# A nanobody against fungal cytochrome c oxidase subunit 6

The target was subunit 6 of fungal cytochrome c oxidase, the last enzyme of the mitochondrial respiratory chain. Its site was a largely helical, glutamate-rich surface with a hydrophobic patch.

Target sequence: MSHSQDRNNFESFNEKYEKFFKNVEDLFELQRGLNNAFAYDFVPMPSVIEEALRAARRVNDFPTAVRIFEGIKHKVKNKKQYQQYLDELKSLREELGISLKEELM

Starting nanobody: QVQLQESGGGLVQPGGSLRLSCAASGSTSPPYAMGWYRQVPGKERELVATIFRSNLALFADSARGRFTISRGNAKNTVYLQMNNLKPEDTAVYYCWSRLSPRSYERTWGQGTQVTVSS

Predicted structure:
């Protein structure tokens, strides 16, 4: 199948993983999906991150939610872009009760 | 429900610039995300750029460095500034919006033609 084109297409990547995380209900599948998504050169769009965070809440696994933010932090170009992601996701993070690693000490 | 009005397309010479505009109406709050796709006949639509309420801007590789995206003061309007245009940028450019991060659905504009030709 056309696997190499899908790996390099930012639109199809985000659509695929948004759908995946919206529907996942099992911790192991969630973690597998996160490993696969973060292996790409892309930084997932905030909408993909939102669905992953909701999935982490749905499976009741707080450490996974914290690690999602650490993953974004390592993939963005600079601190400004990371802050923009945090700003975009602030309302959701507050809704779900998620703390950042730096807030946990 | 959101309605999108696009403007700014047209004919331009190689090396020229165009600024596309798209205004969203019919909502009491700014869309979660707005952006642009483009489509050359016979090919799949290509995402060009997306901008979020926080002004986070994400670009496809084809647009990086030559295009910029911004939102107007009320955040219901998005602009795509296209510089150093090349014939391969010729396409129908579609504005799109996504009202909420909880909705899978996207609203599309009618498209505006950009033609780059000598």
């Amino acid at each position: 199948m056309s696997h190499s084109q899908d790996r390099n297409n930012f639109e199809s990547f985000n659509e695929k993983y948004e759908k995946f995380f919206k529907n996942v209900e099992d911790l192991f599948e969630l973690q597998r999906g996160l490993n696969n998504a973060f292996a790409y050169d892309f930084v997932p769009m905030p909408s993909v991150i939102e669905e992953a965070l909701r999935a982490a809440r749905r499976v009741n696994d707080f450490p996974t939610a914290v690690r999602i933010f650490e993953g974004i932090k390592h993939k963005v170009k600079n601190k400004k872009q990371y802050q923009q992601y945090l700003d975009e996701l602030k309302s959701l993070r507050e809704e779900l009760g998620i703390s950042l690693k730096e807030e946990l000490m | 429900q959101v309605q999108l009005q696009e403007s700014g397309g047209g004919l331009v010479q190689p090396g020229g610039s165009l600024r596309l505009s798209c205004a969203a109406s019919g909502s009491t709050s700014p869309p979660y995300a707005m952006g642009w796709y483009r489509q050359v006949p016979g090919k799949e639509r290509e995402l060009v750029a997306t901008i979020f309420r926080s002004n986070l801007a994400l670009f496809a590789d084809s647009a990086r460095g030559r295009f910029t995206i911004s939102r107007g003061n009320a955040k219901n309007t998005v602009y795509l500034q296209m510089n150093n245009l090349k014939p391969e940028d010729t396409a129908v450019y579609y504005c799109w919006s996504r009202l909420s991060p909880r909705s899978y659905e996207r609203t599309w504009g009618q498209g505006t033609q950009v033609t780059v030709s000598s």

Nothing was measured in a lab: every structure and effect was computed. Numbering is sequential along each chain, not by an antibody scheme. Each mutant was made from the best nanobody so far, the template, and compared with it.

## CDR2 and its neighbouring loops

Mutant 1 combined S54T, L58N and S103T. Ser54 had hydrogen-bonded to target Glu88 and the Gln84 backbone, Leu58 had rested on target Phe10 and Met45, and Ser103 had no lasting partner. I read the prediction as a large loss for binding. No reliable pose emerged, and blame could not be divided among the mutations.

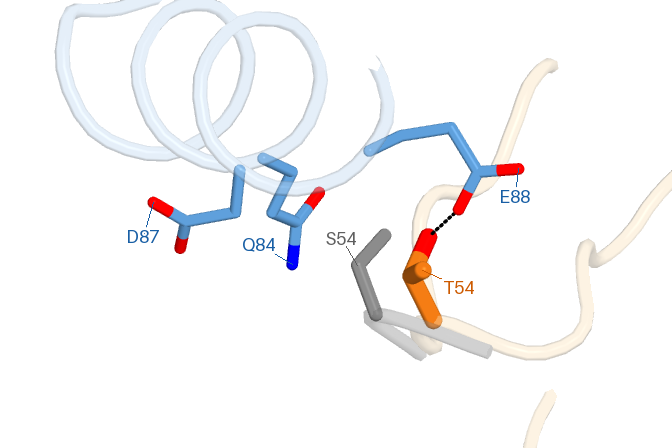
S54T beside target Gln84, Asp87 and Glu88, with the old side chain gray, the new one orange and target residues blue. These views use one predicted model apiece and draw its polar contacts as dashes; the text counts only contacts that most of the models share.

Mutant 2 carried F52V, R102Q and Y104N. Phe52 had lain against target Met45, Pro46 and Glu88, Arg102 against the like-charged target Arg54, and Tyr104 against target Glu15. It was predicted to bind about as tightly as the template, and was set aside. Val52 only grazed the patch and Ser54 lost its Glu88 hydrogen bonds. A hydrogen bond from Gln102 to target Glu50 and a salt bridge from Arg53 to target Glu88 may have compensated.

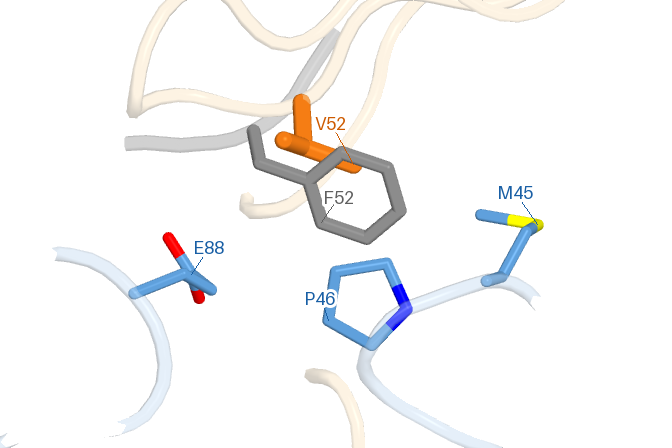
F52V with target Met45, Pro46 and Glu88.

Y32S replaced a CDR1 tyrosine that had touched target Ser47 and Glu88 and hydrogen-bonded to the Ser47 backbone. Modelled binding improved, and this became the template. Ser32 held no steady contact, but binder Leu47 now met target Glu11 and Ser54 packed against target Gln84. Removing the ring perhaps let the nanobody settle differently.

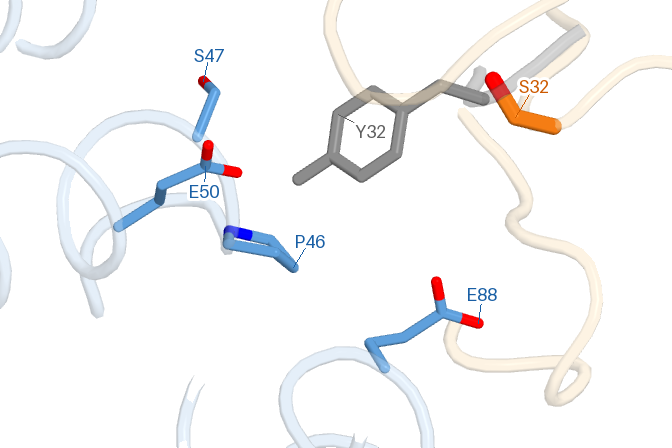
Y32S with target Pro46, Ser47, Glu50 and Glu88.

## The CDR2 contact patch

S54T came next on its own, at the serine bonded to target Gln84 and Glu88. On this prediction, it would make binding much weaker. The complex had no dependable pose. Threonine keeps the hydroxyl, so its extra methyl probably crowded the site or strained the loop.

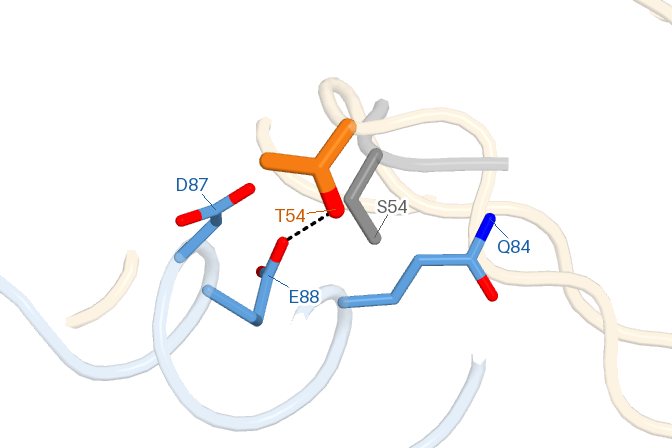
S54T with target Gln84, Asp87 and Glu88.

L58N alone altered the leucine lying on target Phe10 and Met45. I took the computed result as a severe loss for binding. No convincing arrangement was found, plausibly because a polar amide is costly to bury against these greasy side chains.

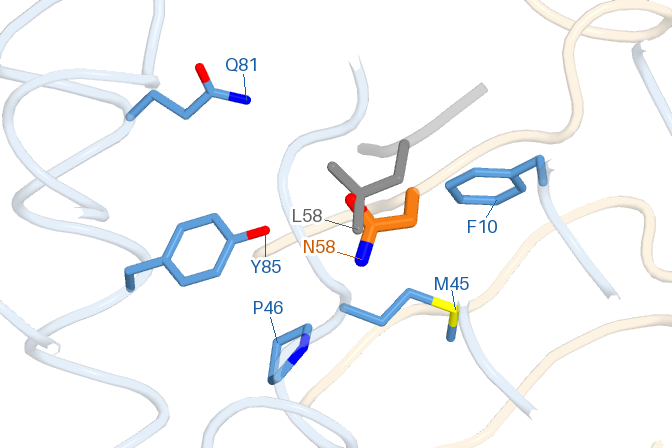
L58N with target Phe10, Met45, Pro46, Gln81 and Tyr85.

The next mutant joined L56I, R102Q and Y104R. Leu56 had nestled among target Pro46, Gln81, Gln84 and Tyr85. In this template, Arg102 had paired with target Glu50 and Tyr104 had leaned on target Glu18. The mutant was expected to bind far less tightly, and its placement was uncertain. Isoleucine's branching may have fitted poorly, though no mutation was isolated.

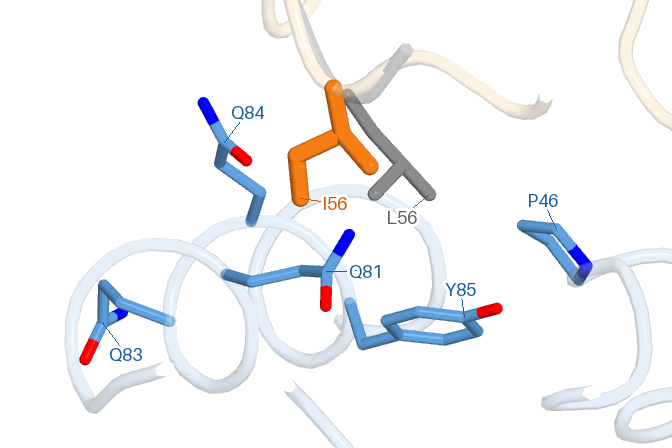
L56I overlaid on the template's pose, with target Pro46, Gln81, Gln84 and Tyr85.

T50S removed a methyl from a threonine that had only brushed target Met45. Predicted binding fell far below the template's, with no trustworthy pose. So faint a contact did not explain this; the methyl may have supported the binder's own structure.

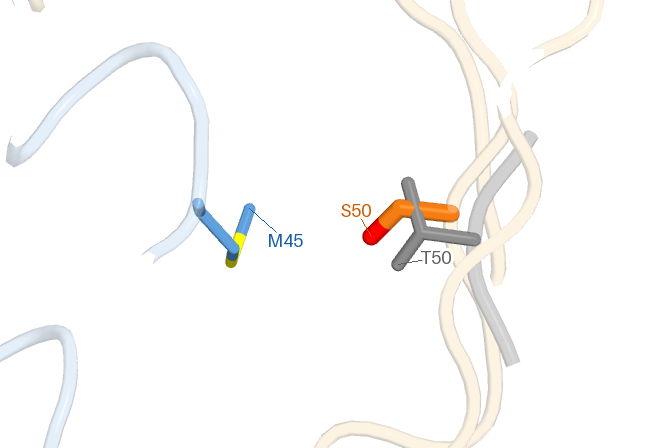
T50S beside target Met45.

## The CDR3 and CDR1 edges and the central patch

Y104E put an acid where tyrosine had rested on target Glu18. On this prediction, binding would be stronger, and the mutation was kept. Glu104 just reached target Lys22. Attraction to that lysine was a plausible reason, although no salt bridge appeared in this model.

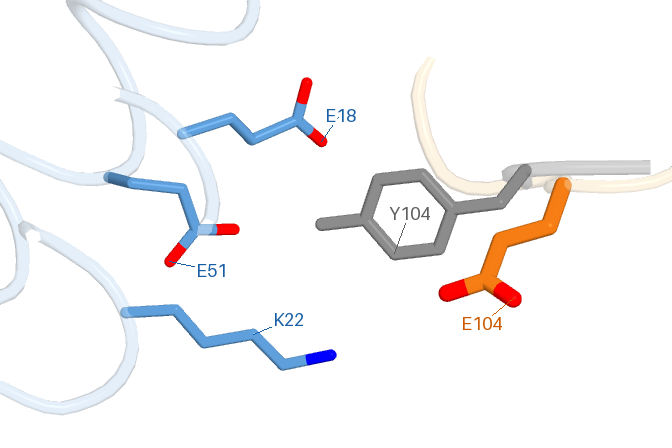
Y104E with target Glu18, Lys22 and Glu51.

T50F, F52R and S54N arrived together. Thr50 had skimmed target Met45, Phe52 had covered target Pro46 and Glu88, and Ser54 had bonded to target Gln84 and Glu88. I read the model as a major loss for binding. The nanobody could not be placed reliably, perhaps because three larger side chains overfilled a close-fitting surface.

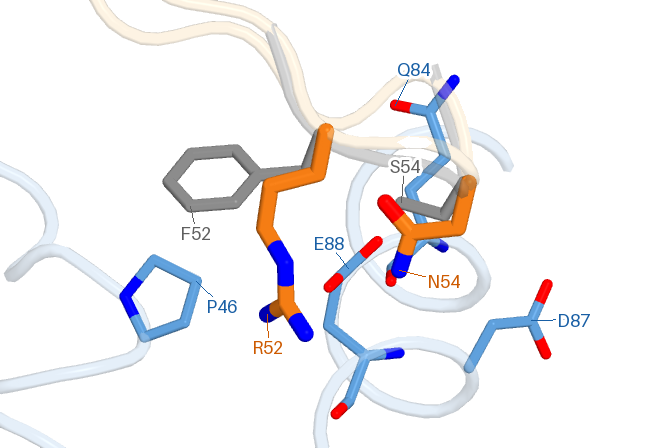
F52R and S54N overlaid on the template's pose, with target Pro46, Gln84, Asp87 and Glu88.

P31L changed a CDR1 proline with no regular target partner. The mutant was predicted to bind about as tightly as the template, which stayed in place. Leu31 also stood clear of the target, probably explaining the indifference, though Arg102 regained a salt bridge to target Glu50.

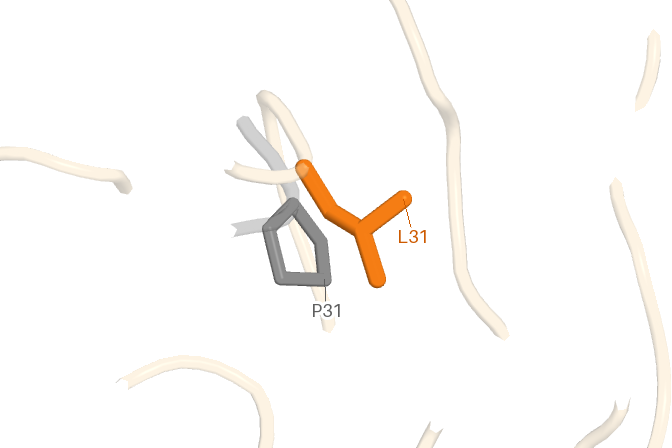
P31L, with no target residue near enough to draw.

P31L then returned with S32Y and L58F. Neither Pro31 nor Ser32 had held the target, while Leu58 had touched target Phe10 and Met45. Computed binding improved, and all three were carried forward. Phe58 kept leucine's partners and added target Pro46 and Tyr85. Tyr32 hydrogen-bonded to target Glu50 and the Ser47 backbone, and Arg53 paired with target Glu88. Broader hydrophobic cover was an appealing explanation, but L58F was never tested alone.

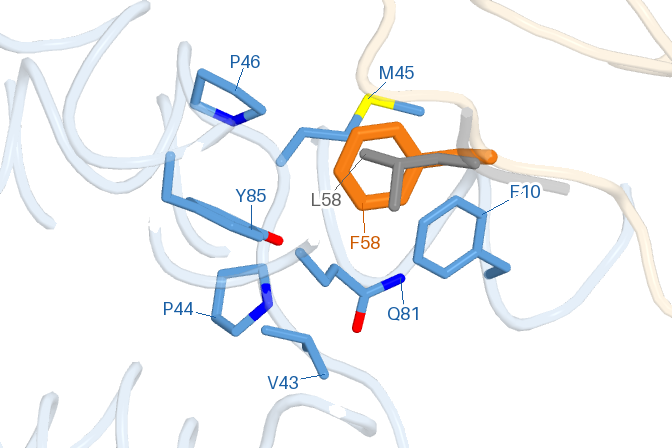
L58F with target Phe10, Val43, Pro44, Met45, Pro46, Gln81 and Tyr85.

## Around target Pro46 and Glu88

F52M, R53H and R102Q were combined next. Phe52 had packed on target Met45, Pro46 and Glu88, while Arg53 and Arg102 had formed salt bridges with target Glu88 and Glu95, respectively. On this prediction, binding would be far weaker. No credible pose remained. Losing two positive charges against an acidic surface may have contributed.

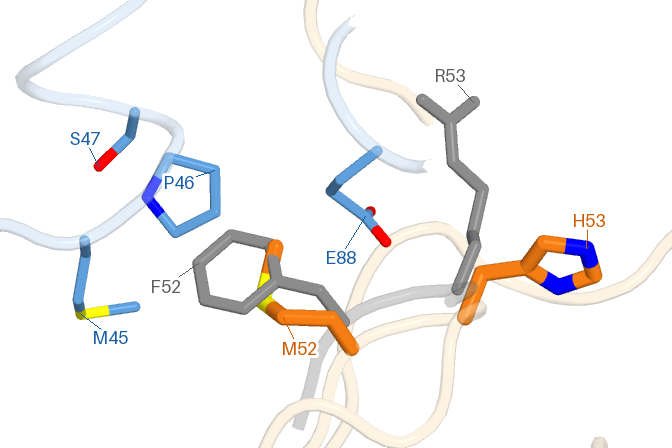
F52M and R53H with target Met45, Pro46, Ser47 and Glu88.

Another mutant carried F52W, N55D and R102Q. Phe52 and Arg102 had those same partners, and Asn55 had lightly touched target Gln84. I counted the prediction as a heavy loss for binding. The pose was unresolved; possible causes included tryptophan's bulk and a more negative binder facing the target's acids.

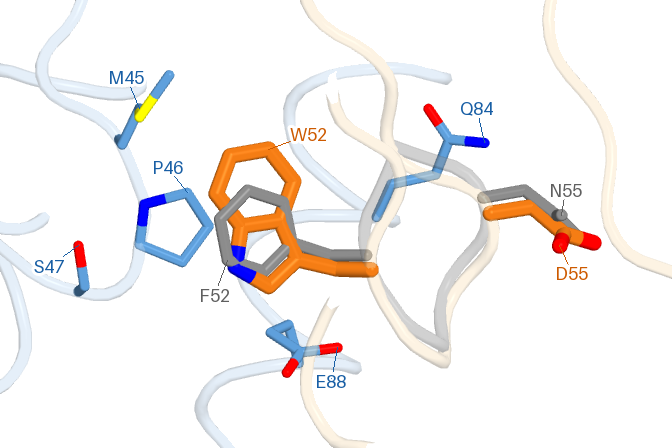
F52W and N55D with target Met45, Pro46, Ser47, Gln84 and Glu88.

Y32N, R102K and E104F followed. Tyr32 had bonded to target Ser47 and Glu50, Arg102 to target Glu95, and Glu104 had by now formed a salt bridge with target Lys22. The mutant was predicted to bind much less tightly. Asn32 hydrogen-bonded to target Glu88, Lys102 kept the Glu95 pairing, and Phe104 lay on target Glu18 and Lys22. The new contacts apparently could not replace the lost polar ones, including a backbone bond from binder Leu47 to target Asn8.

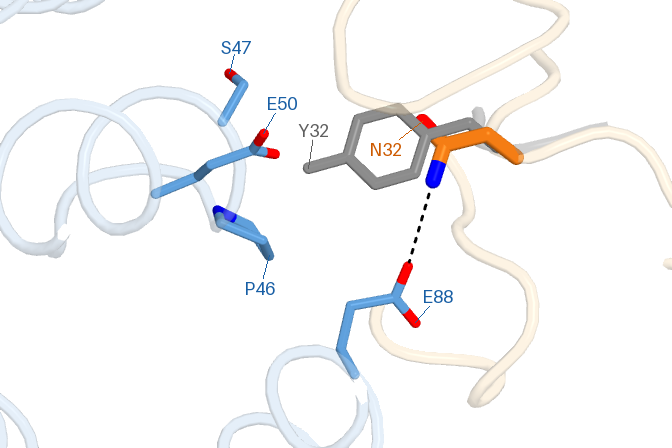
Y32N with target Pro46, Ser47, Glu50 and Glu88.

Y32L alone replaced the tyrosine bonded to target Ser47 and Glu50. Modelled binding declined from the template's. Leu32 scarcely reached target Glu88, and binder Leu47 again lost its bond to target Asn8. Tyrosine's hydrogen bonds probably mattered in this setting, although serine's earlier gain suggested that the preference depended on the surrounding residues.

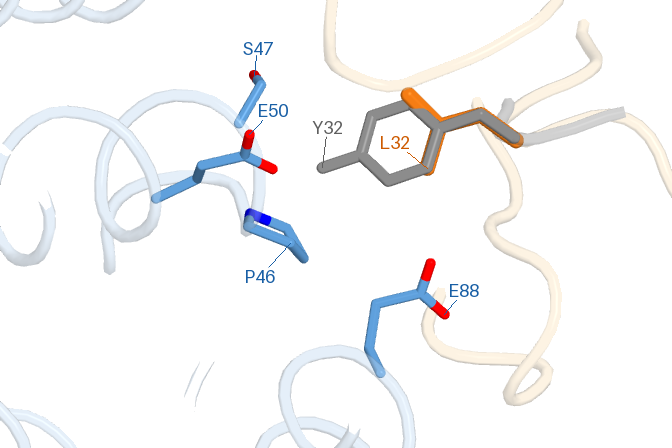
Y32L with target Pro46, Ser47, Glu50 and Glu88.

S54T, L56F and F58Y came as a set. Ser54 had gripped target Gln84 and Glu88, Leu56 had touched target Pro46, Gln84 and Tyr85, and Phe58 had spanned target Phe10, Met45, Pro46 and Tyr85. On this prediction, binding would weaken sharply. No firm pose was obtained. S54T had been damaging alone and might have sufficed here, leaving the aromatic mutations unjudged.

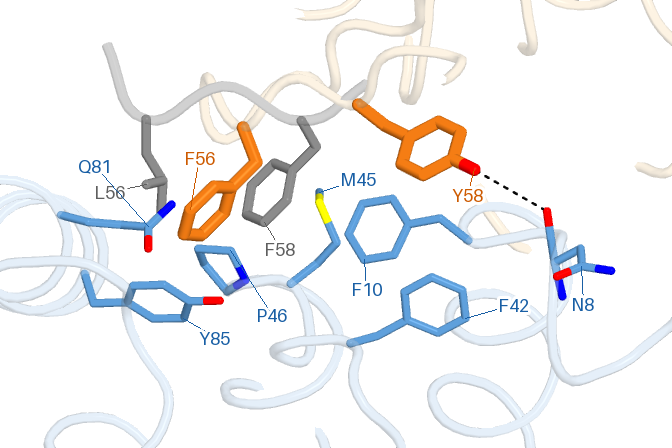
F58Y and L56F with target Phe10, Met45, Pro46, Gln81 and Tyr85.

Y32H, F52H and E104Y altered all three loops. Tyr32 had bonded to target Ser47 and Glu50, Phe52 had covered target Met45, Pro46 and Glu88, and Glu104 had paired with target Lys22. I saw the computed outcome as a large loss for binding. The placement was unreliable, possibly because hydrogen bonds, hydrophobic packing and a salt bridge were disturbed at once.

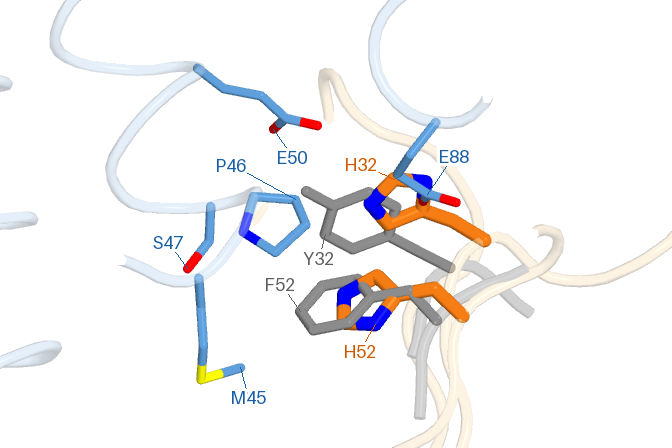
F52H and Y32H with target Met45, Pro46, Ser47, Glu50 and Glu88.

## The whole interface

The best design was the P31L, S32Y, L58F mutant. It differed from the start by P31L, L58F and Y104E, with Tyr32 restored. Its modelled interface was confident, and its predicted binding was far better than the starting nanobody's.

Final nanobody: QVQLQESGGGLVQPGGSLRLSCAASGSTSPLYAMGWYRQVPGKERELVATIFRSNLAFFADSARGRFTISRGNAKNTVYLQMNNLKPEDTAVYYCWSRLSPRSEERTWGQGTQVTVSS

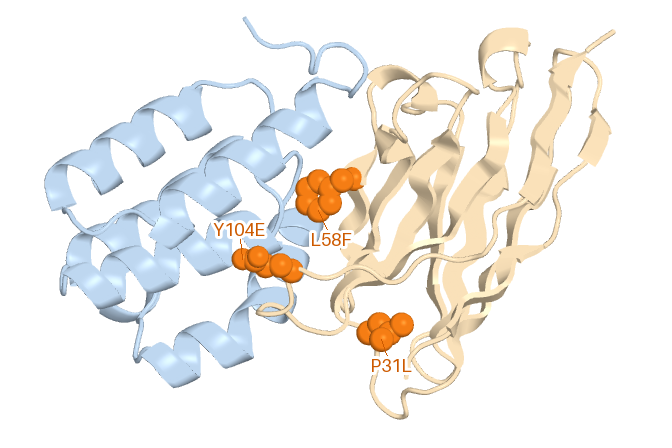
The final complex, with the target pale blue, the binder pale orange and side chains that differ from the start as orange spheres.

The predictions favored a hydrophobic CDR2 over target Phe10, Met45, Pro46 and Tyr85, supplied by Phe52, Leu56 and Phe58. Phenylalanine was the best-design choice at 52, though valine was tolerated in one combination. Beside this patch they favored a small Ser54, hydrogen-bonded to target Gln84 and Glu88, and retention of Thr50.

Around the edge, the favored design matched charges: binder Arg53, Arg98 and Arg102 met target Glu88, Glu18 and Glu95, while binder Glu44 and Glu104 met target Arg7 and Lys22. With Phe58 present, tyrosine was preferred to leucine at 32, and position 31 seemed to matter little. The clearest things to avoid, on these predictions, were threonine at 54, a small polar residue such as asparagine at 58, and serine at 50.